# Fitting an antibody to a charged helical face of a YhbY protein

How can an antibody hold a surface where long, charged side chains alternate with small hydrophobic ones? Glutamate and arginine give up their water only at a cost, while alanine and valine offer little to grip. That was the problem posed by this site on a YhbY family RNA-binding protein from Thermoplasmata.

The target sequence, possibly a single domain: MNKKTIKNIKGRAQPLEPSIHIGKEGITENIVAEVSKQLKKHKIVKVRLLQNMEMDRREAGVRLAEAADAIMIEVRGRTVVLAKK

The starting antibody Fv: VH: QVQLVQSGGEVKKPGASVKVSCKASGYFYYLASASWVRQAPGQGLEWMGWIKLVFNNVKYAQKVQGRVSMTIDTHTSTANMELRSLRSDDTAVYYCAKLRPTHVRHLTSWSIEVWGQGTTVTVSS VL: DVVMTQSPLSLPVTLGQPASISCRSSQSLVDSEGDNLLSWFQQRPGQSPRRLIYKASNRASGVPDRFSGSGSGTDFTLKISRVEAEDVGVYYCMQSFQVPLTFGGGTKVEIK

Predicted structure:
């Protein structure tokens, strides 16, 4: 994926509301499956990392992206933007 | 494209340990899983094990069980494999490889997507 | 462990001619989704392996269309429609159906 495509995805993601929330239980198989389902349908998903999620935000994004076979586009505050490959 | 760059070759004596590193690089790259595969001179490919961080899943091949440790540092995107109590038959090229899940519904099946350039480890007295 | 058996071990081919490599597994590689968990890798002389085919028949990105994979269950084939000089090397199949991951013994393709 090139820089121009990534910029485009970031712009499209900016107005999106997070559709998936990760809290105290962390990343689960059900969350990974839901991320993948939304990526198939929408190509982009915004994930909210709730305050009670203890894992480092970047590490959570990296683990989630790899498990969902996705590209991690950005980690911004407590949100992670993933894109379909 | 994700690129895997491994540490340089090493010569070791029997009984020593070796640590091979594998760094992922490229735009928007990350590393949260890795497999290690080795190839003795003139031989085929032998799977050594893998590490997948998402559910803290680590598996080692029976032949190296007890002598190997695999880790990943997500901040530096670096995988490390340490092989202890080296023997002459550990002489091989050691490859790291990035894993990819086969299906999102079955996170138990993972395959090899990208290979590093290899690290030659020679064990001789 | 799943045993992977490749044939032939050595495959001399004339430039421009087709090549066919067989891979057999000791058990079915079909998963619950109906996919065959079989990959093909190419290792050129002095180089690391590179992925050619995944899930038995899907060509990896950047792989020329002269490479194709087929087969199901326990019997798989890699074909090169017209061999080029750059196709010299050793080809390996690998199953990812279960741990440990296992490879075929390799097929050495060379130009005669």
């Amino acid at each position: 994926m090139n820089k121009k495509t990534i910029k485009n995805i970031k712009g499209r993601a900016q107005p999106l509301e997070p559709s998936i929330h990760i809290g105290k239980e962390g990343i689960t198989e059900n969350i990974v499956a839901e991320v993948s389902k939304q990526l198939k349908k929408h190509k982009i998903v915004k994930v909210r990392l709730l305050q009670n999620m203890e894992m480092d935000r970047r590490e959570a994004g990296v683990r989630l992206a790899e498990a969902a076979d996705a590209i991690m586009i950005e980690v911004r505050g407590r949100t992670v933007v993933l894109a379909k490959k | 494209q994700v690129q895997l760059v491994q540490s340089g070759g090493e010569v070791k004596k029997p009984g020593a340990s070796v640590k091979v590193s594998c760094k992922a690089s490229g735009y928007f790259y990350y590393l949260a899983s890795a497999s290690w595969v080795r190839q003795a001179p003139g031989q085929g490919l032998e799977w050594m094990g893998w590490i997948k961080l998402v559910f803290n899943n680590v598996k080692y091949a029976q032949k190296v069980q007890g002598r190997v440790s695999m880790t990943i540092d997500t901040h530096t995107s670096t995988a490390n494999m340490e092989l202890r109590s080296l023997r002459s038959d550990d002489t091989a090229v050691y490859y790291c490889a990035k894993l990819r899940p086969t299906h999102v519904r079955h996170l138990t099946s993972w395959s090899i997507e990208v290979w590093g350039q290899g690290t030659t480890v020679t064990v001789s007295s | 462990d799943v045993v992977m058996t490749q044939s032939p071990l050595s495959l001399p081919v004339t430039l421009g001619q087709p090549a066919s490599i067989s891979c057999r597994s000791s058990q079915s590689l079909v998963d619950s989704e109906g996919d065959n968990l079989l990959s093909w890798f190419q290792q050129r002389p002095g180089q690391s392996p590179r992925r050619l085919i995944y899930k038995a028949s899907n060509r990896a990105s950047g792989v020329p269309d002269r490479f194709s994979g087929s087969g199901s269950g326990t019997d798989f084939t890699l074909k090169i429609s017209r061999v080029e000089a750059e196709d010299v090397g050793v080809y390996y199949c690998m199953q990812s159906f279960q741990v440990p991951l296992t490879f075929g013994g390799g097929t050495k393709v060379e130009i005669k």

Every structure and binding effect here, however plausible, was computed rather than measured. Numbering runs sequentially along each chain; H: and L: mark the antibody's heavy and light chains, and residues without a prefix belong to the target.

The site centred on a helix bearing Glu59, Val62, Arg63, Glu66 and Ala67, near another bearing Glu29, Val32 and Ser36. At the start, H:Ser33 hydrogen-bonded to Glu66, H:Lys98 formed a salt bridge with it, and H:Arg100 paired with Asp69. A script chose the mutations, each time building on the best design so far, the template.

## Design 1

In the H:L53I/H:W110F variant, the predicted interaction with the target was greatly weakened. H:Leu53, in CDR-H2, had rested against Arg63 and hydrogen-bonded to it through its backbone, while H:Trp110, in CDR-H3, had grazed Glu66 and Ala67. The variant could not be placed reliably. Isoleucine branches nearer the backbone and might have disturbed that bond, but either mutation could have been responsible.

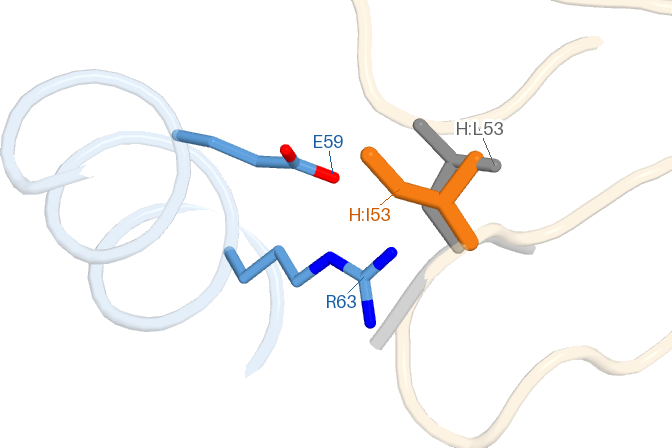
H:L53I is shown near Glu59 and Arg63, with the old side chain gray, the new one orange and target residues blue. In every panel, a dashed line is a polar contact in that particular model; the text counts only contacts that most of the models share.

## Design 2

For H:S33K/H:L99E, the predicted strength of binding shrank sharply, leaving no dependable model of the complex. H:Ser33, in CDR-H1, had bonded to Glu66 through both backbone and side chain. Lysine offered a complementary charge but was perhaps too long, while glutamate at H:99, in CDR-H3, put a like charge where leucine had brushed Glu66.

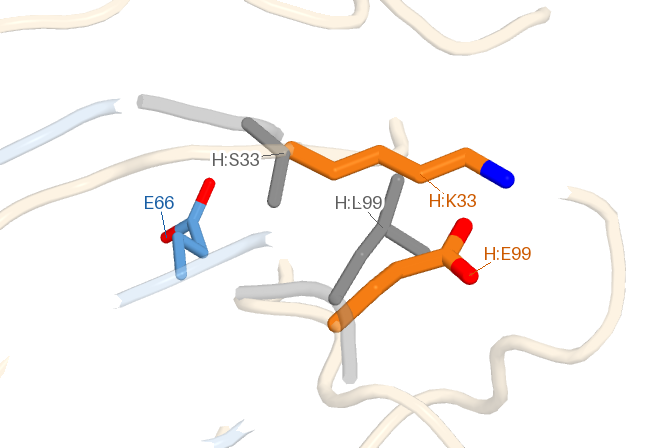
H:S33K/H:L99E is laid onto the template's pose beside Glu66.

## Design 3

For H:F28Y/H:Y30W/H:S33Y/H:P101I, the computed call was much worse. In CDR-H1, H:Phe28 had lain against Ile6, H:Tyr30 had spanned Val62, Ala65, Glu66 and Met72, and H:Ser33 had held Glu66. All three grew, while CDR-H3 lost a proline near Asp69. No trustworthy binding geometry emerged; crowding was one plausible cause.

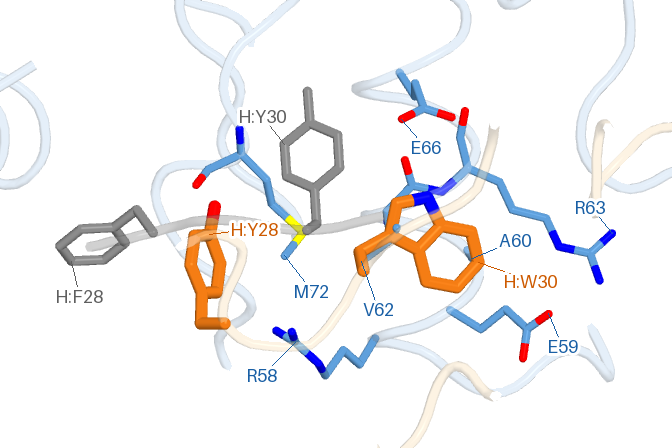
H:F28Y/H:Y30W is overlaid on the template's pose near Val62, Arg63, Glu66 and Met72.

## Design 4

When H:F28L/H:V54Y was introduced, the modelled complex was far weaker, and its arrangement became uncertain. H:Phe28 had covered Ile6, and H:Val54, in CDR-H2, had nestled against Arg63 and Ala67. Tyrosine may not have fitted where valine sat, although the lost ring at H:28 could also have mattered.

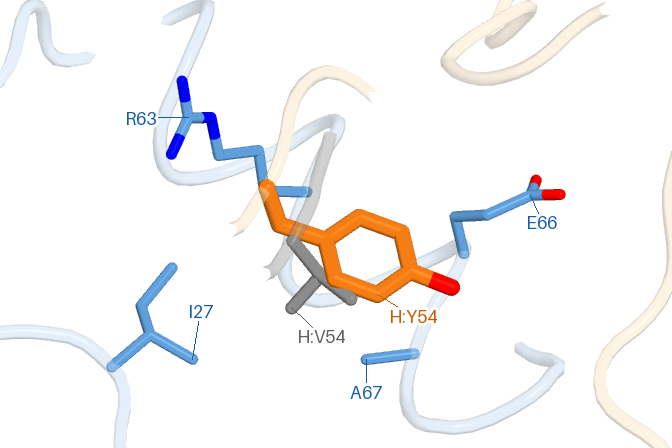
H:V54Y is drawn with Ile27, Arg63, Glu66 and Ala67.

## Design 5

In the H:S33F/H:V54F variant, the predicted interaction was severely weakened, with no reliable placement on the target. Both mutations put rings where small residues had met the central helix, and phenylalanine could not replace serine's side-chain bond to Glu66. After five designs, the starting antibody was still the template.

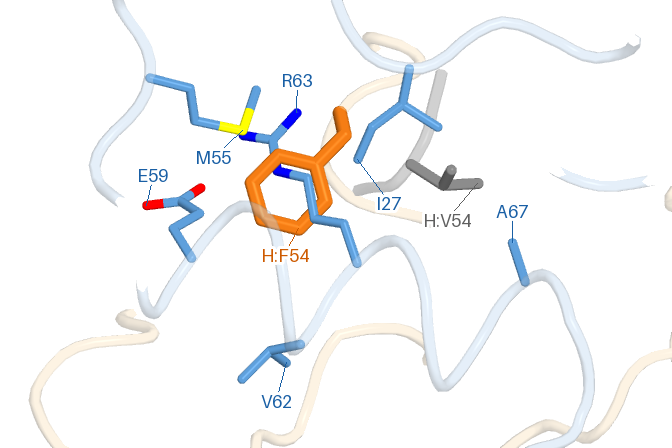
H:V54F is superimposed on the template's pose near Ile27, Val62, Arg63 and Ala67.

## Design 6

For H:Y29S, the predicted strength of binding grew. Neither tyrosine nor serine at this CDR-H1 position made lasting contact with the target, but the neighbouring H:Tyr30 gained a hydrogen bond to the backbone of Met72. The benefit was therefore probably indirect, perhaps letting the loop settle differently. This design became the template.

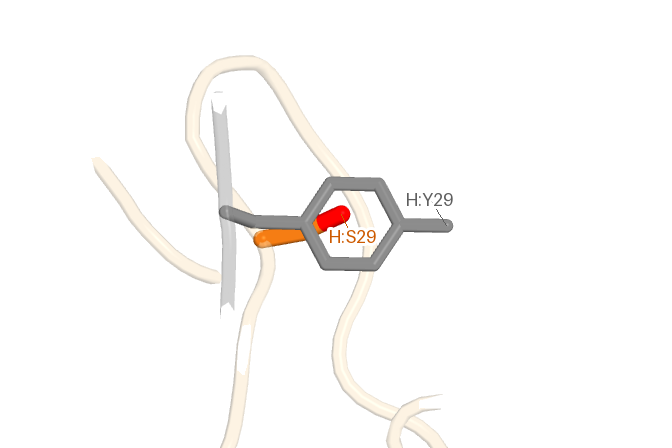
H:Y29S is shown with no target residue close enough to draw.

## Design 7

For H:V104S/H:H106N, the computed call was no real difference. In CDR-H3, H:Val104 had leaned on Ser36 and Ala68, whereas serine only skimmed Ala33 and Ser36. Asparagine at H:106 lost histidine's faint contact with Glu29. These contacts seemed dispensable in this setting, and the template was kept.

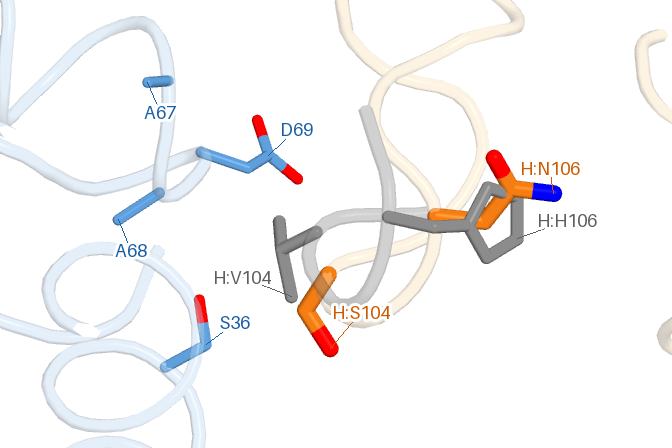
H:V104S/H:H106N is drawn with Ser36, Ala67, Ala68 and Asp69.

## Design 8

When H:L31V/H:F55I was introduced, the modelled complex was much weaker and could not be positioned with confidence. H:Leu31, in CDR-H1, had only brushed Val62 and Glu66, but H:Phe55, in CDR-H2, had lain across Thr28 and Glu29. Losing that flat ring was a plausible cause, though the mutations were not separated.

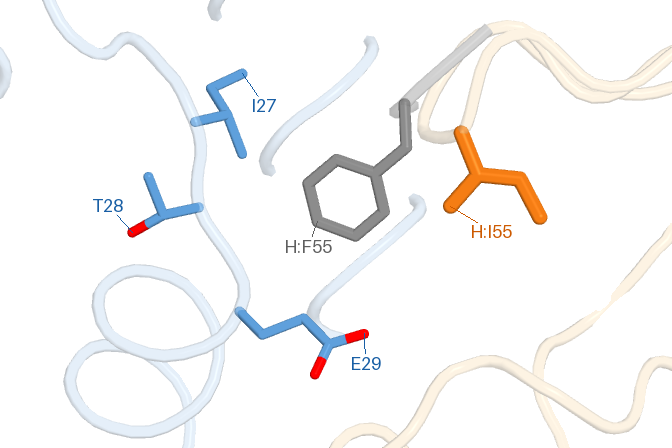
H:F55I is shown beside Ile27, Thr28 and Glu29.

## Design 9

In the H:Y30N/H:L107R variant, the predicted interaction was strengthened, and it became the template. H:Tyr30 had covered Val62, Ala65 and Met72 and bonded to the backbone of Ala70 and Met72. Asparagine kept Val62 and hydrogen-bonded to Arg58 instead. In CDR-H3, arginine gave up H:Leu107's contacts with Val32 and Ala67.

Why would shedding contacts help? H:Pro101 now met Asp69 and H:Trp110 met Glu66, so CDR-H3 may have seated better, though neither mutation could be credited alone.

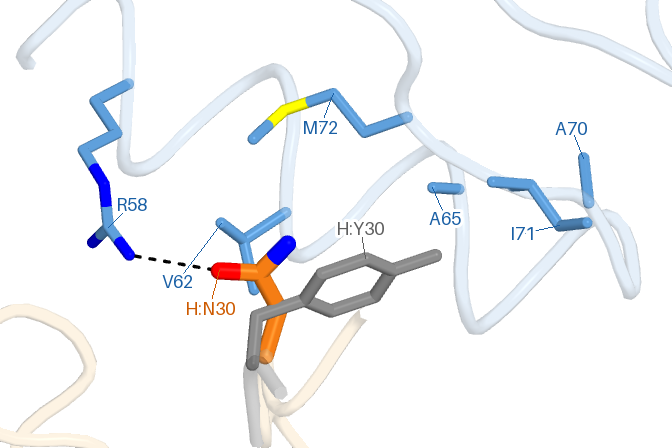
H:Y30N is drawn with Arg58, Val62, Ala65, Ala70 and Met72.

## Design 10

For H:L31F/H:T108I, the predicted strength of binding rose, and both mutations were carried forward. Phenylalanine at H:31 merely grazed Val62 and Glu66, as leucine had. In CDR-H3, H:Thr108 had made no steady contact, but isoleucine reached Val32, a hydrophobic pairing that may explain the gain.

Elsewhere, H:Val54 picked up Ile27, H:Phe28 lost a contact with Met1, and H:Asn30 traded Arg58 and Val62 for Glu66 and a hydrogen bond to the Ala70 backbone.

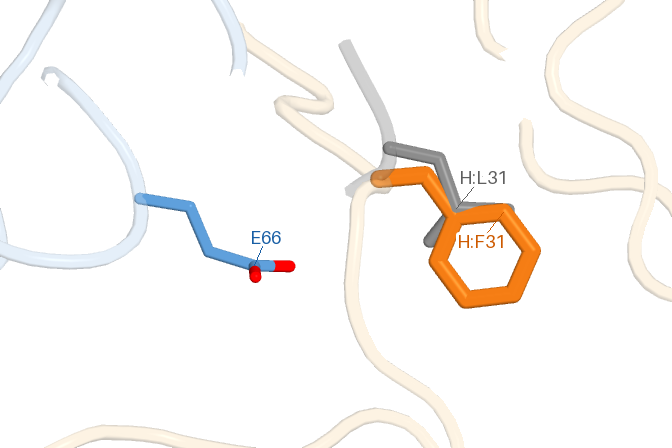
H:L31F is shown beside Glu66.

## Design 11

For H:V54P/H:L99R, the computed call was far worse, with no credible arrangement of the complex. H:Val54 had fitted among Ile27, Arg63 and Ala67, and proline may have distorted its loop. Arginine at H:99 brought positive charge to a position bordering Glu66, but also bulk, close to where H:Lys98 already supplied a partner.

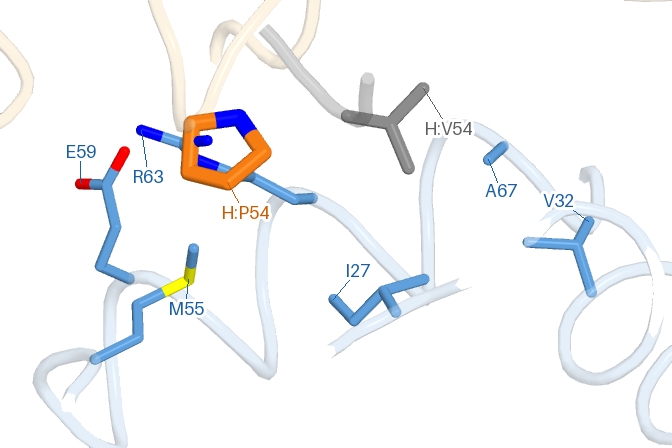
H:V54P is laid onto the template's pose near Ile27, Val32, Arg63 and Ala67.

## Design 12

When H:F55L was introduced, the modelled complex was weaker. Phenylalanine had by now spread over Ile27, Thr28, Glu29 and Val32. Leucine kept Thr28 and Glu29 but lost the hydrophobic pair, and H:Phe28 regaining Met1 did not compensate. This lone mutation suggested that the ring's reach mattered, consistent with the isoleucine variant in design 8.

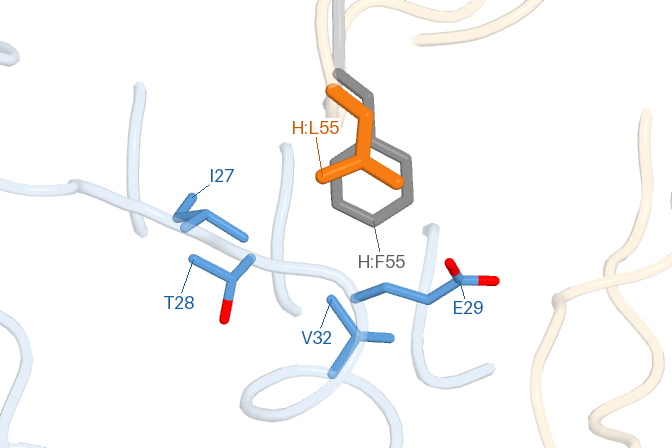
H:F55L is drawn with Ile27, Thr28, Glu29 and Val32.

## Design 13

In the H:F31L/H:A32W variant, the predicted interaction was greatly weakened, and no dependable geometry remained. H:Ala32, in CDR-H1, had sat against Arg63 with its backbone bonded to Glu66. Because earlier templates had tolerated leucine at H:31, the likelier cause was tryptophan crowding this close approach.

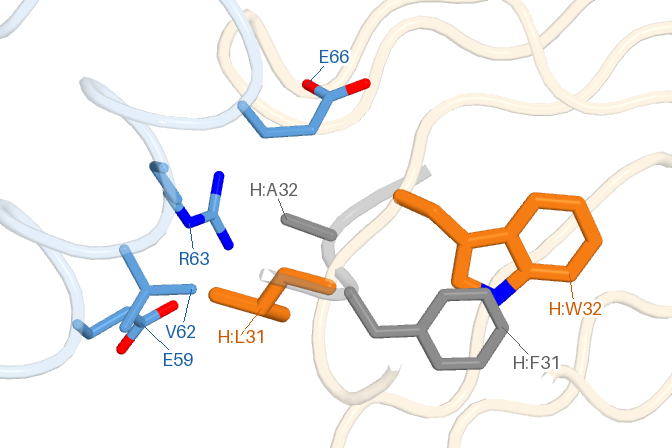
H:F31L/H:A32W is shown with Glu59, Val62, Arg63 and Glu66.

## Design 14

For H:S33D/H:L53Y, the predicted strength of binding fell steeply, and the antibody's placement became uncertain. Aspartate put a negative charge where serine had bonded to Glu66, inviting repulsion. Tyrosine enlarged the residue that had rested on Arg63. Either could have unsettled the central helix's contacts.

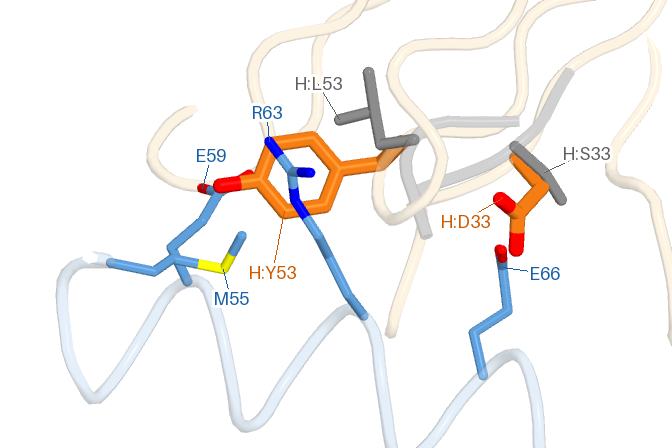
H:S33D/H:L53Y is overlaid on the template's pose near Glu59, Arg63 and Glu66.

## Design 15

For H:N30T/H:R105G/H:H106K/L:D35N, the computed call was better, making this the template. Threonine at H:30 gave up the bond to Ala70 but lay against both Val62 and Glu66, a mixed surface suited to its methyl and hydroxyl groups. In CDR-H3, H:105 still only skimmed Ala33, and H:106 Glu29. L:35, in CDR-L1, stayed clear of the target.

Around them, H:Tyr27 regained Lys3, H:Val104 added Val32, and H:Ala32 shifted from Arg63 to Glu66, while H:Val54 lost Ile27 and H:His103 lost Ser36. No single mutation could be credited.

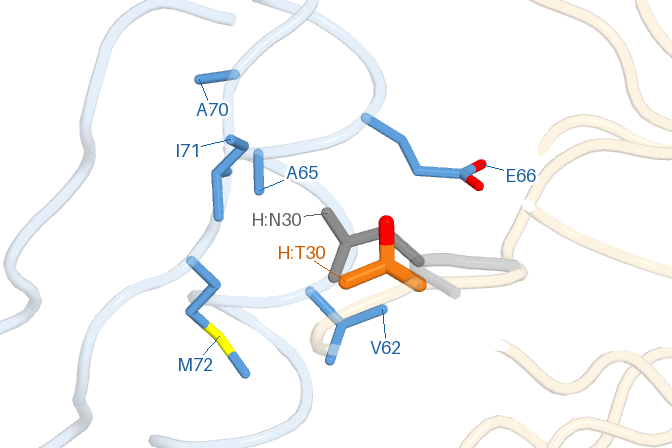
H:N30T is drawn with Val62, Ala65, Glu66, Ala70 and Met72.

## Design 16

When H:Y27L/H:S33T/H:V104G/H:I108V was introduced, the modelled complex was weaker. Leucine at H:27, in CDR-H1, still met Lys3, and threonine preserved serine's bonding to Glu66. However, glycine abandoned H:Val104's contacts with Val32, Ser36 and Ala68, and valine lost H:Ile108's hold on Val32 and Ala67.

H:Phe55 also lost Ile27, and H:Asn56 its bond to Arg63. Thinner hydrophobic coverage probably outweighed gains elsewhere, including a bond from H:His103 to Ser36.

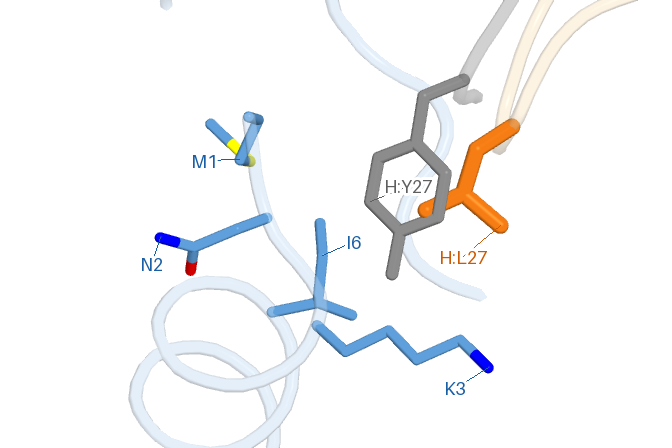
H:Y27L is shown near Met1, Asn2, Lys3 and Ile6.

## Design 17

In the H:Y27T/H:V104L/H:G105D/H:W110F variant, the predicted interaction was weakened. Threonine at H:27 lost Lys3 and only brushed Met1. Leucine at H:104 kept Ser36 and Ala68 but not Val32, and phenylalanine at H:110 lost tryptophan's contact with Ala67. Aspartate at H:105 grazed Ala33, as glycine had. Several small losses may have added up.

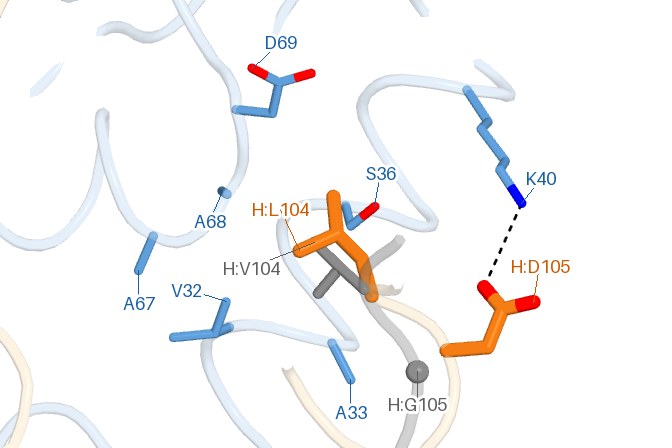
H:V104L/H:G105D is drawn with Val32, Ala33, Ser36 and Ala68.

## Design 18

For H:Y27F, the predicted strength of binding persisted, essentially unchanged. Phenylalanine stayed against Lys3 and also reached Ile6, suggesting that the tyrosine hydroxyl contributed little. The template was retained.

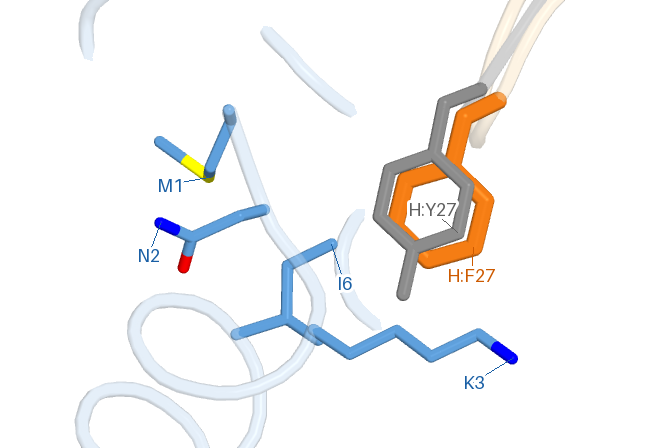
H:Y27F is shown near Met1, Asn2, Lys3 and Ile6.

## What the predictions favored

Design 15 was the best overall, predicted to bind far better than the starting antibody, with a confidently modelled interface. Relative to the start, it carried H:Y29S/H:Y30T/H:L31F/H:R105G/H:H106K/H:L107R/H:T108I/L:D35N.

Its sequence: VH: QVQLVQSGGEVKKPGASVKVSCKASGYFSTFASASWVRQAPGQGLEWMGWIKLVFNNVKYAQKVQGRVSMTIDTHTSTANMELRSLRSDDTAVYYCAKLRPTHVGKRISWSIEVWGQGTTVTVSS VL: DVVMTQSPLSLPVTLGQPASISCRSSQSLVDSEGNNLLSWFQQRPGQSPRRLIYKASNRASGVPDRFSGSGSGTDFTLKISRVEAEDVGVYYCMQSFQVPLTFGGGTKVEIK

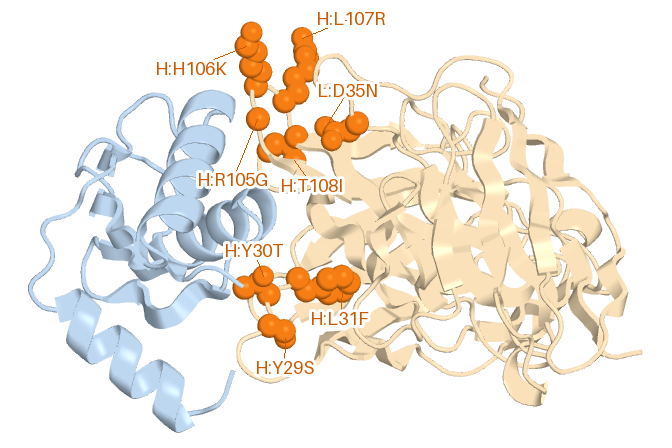
The final complex is shown with the target pale blue, the antibody pale orange and side chains that differ from the start as orange spheres.

The predictions favored compact residues against the central helix. Glu66 was held by the backbone of H:31 to H:33, the H:Ser33 hydroxyl and the charge of H:Lys98, with H:Thr30 alongside. H:Leu53, H:Val54 and H:Asn56 met Arg63. H:Thr74 bonded to Glu59 and H:Arg100 paired with Asp69, though neither was varied.

Around this polar core, the models favored hydrophobic side chains with enough reach: phenylalanine at H:55 over Ile27, Thr28 and Glu29, isoleucine at H:108 against Val32 and Ala67, and tryptophan at H:110 beside Ala67. Aromatic rings at H:27 and H:28 covered Lys3 and Ile6, while serine outperformed tyrosine at H:29 without steadily touching the target.

The changes to avoid were bulk at H:32, bulk or charge at H:33, a ring or proline at H:54, replacement of H:Leu53, charge at H:99, and a smaller side chain at H:55. Only the last was tested alone, so the others remained inferences from combined mutations.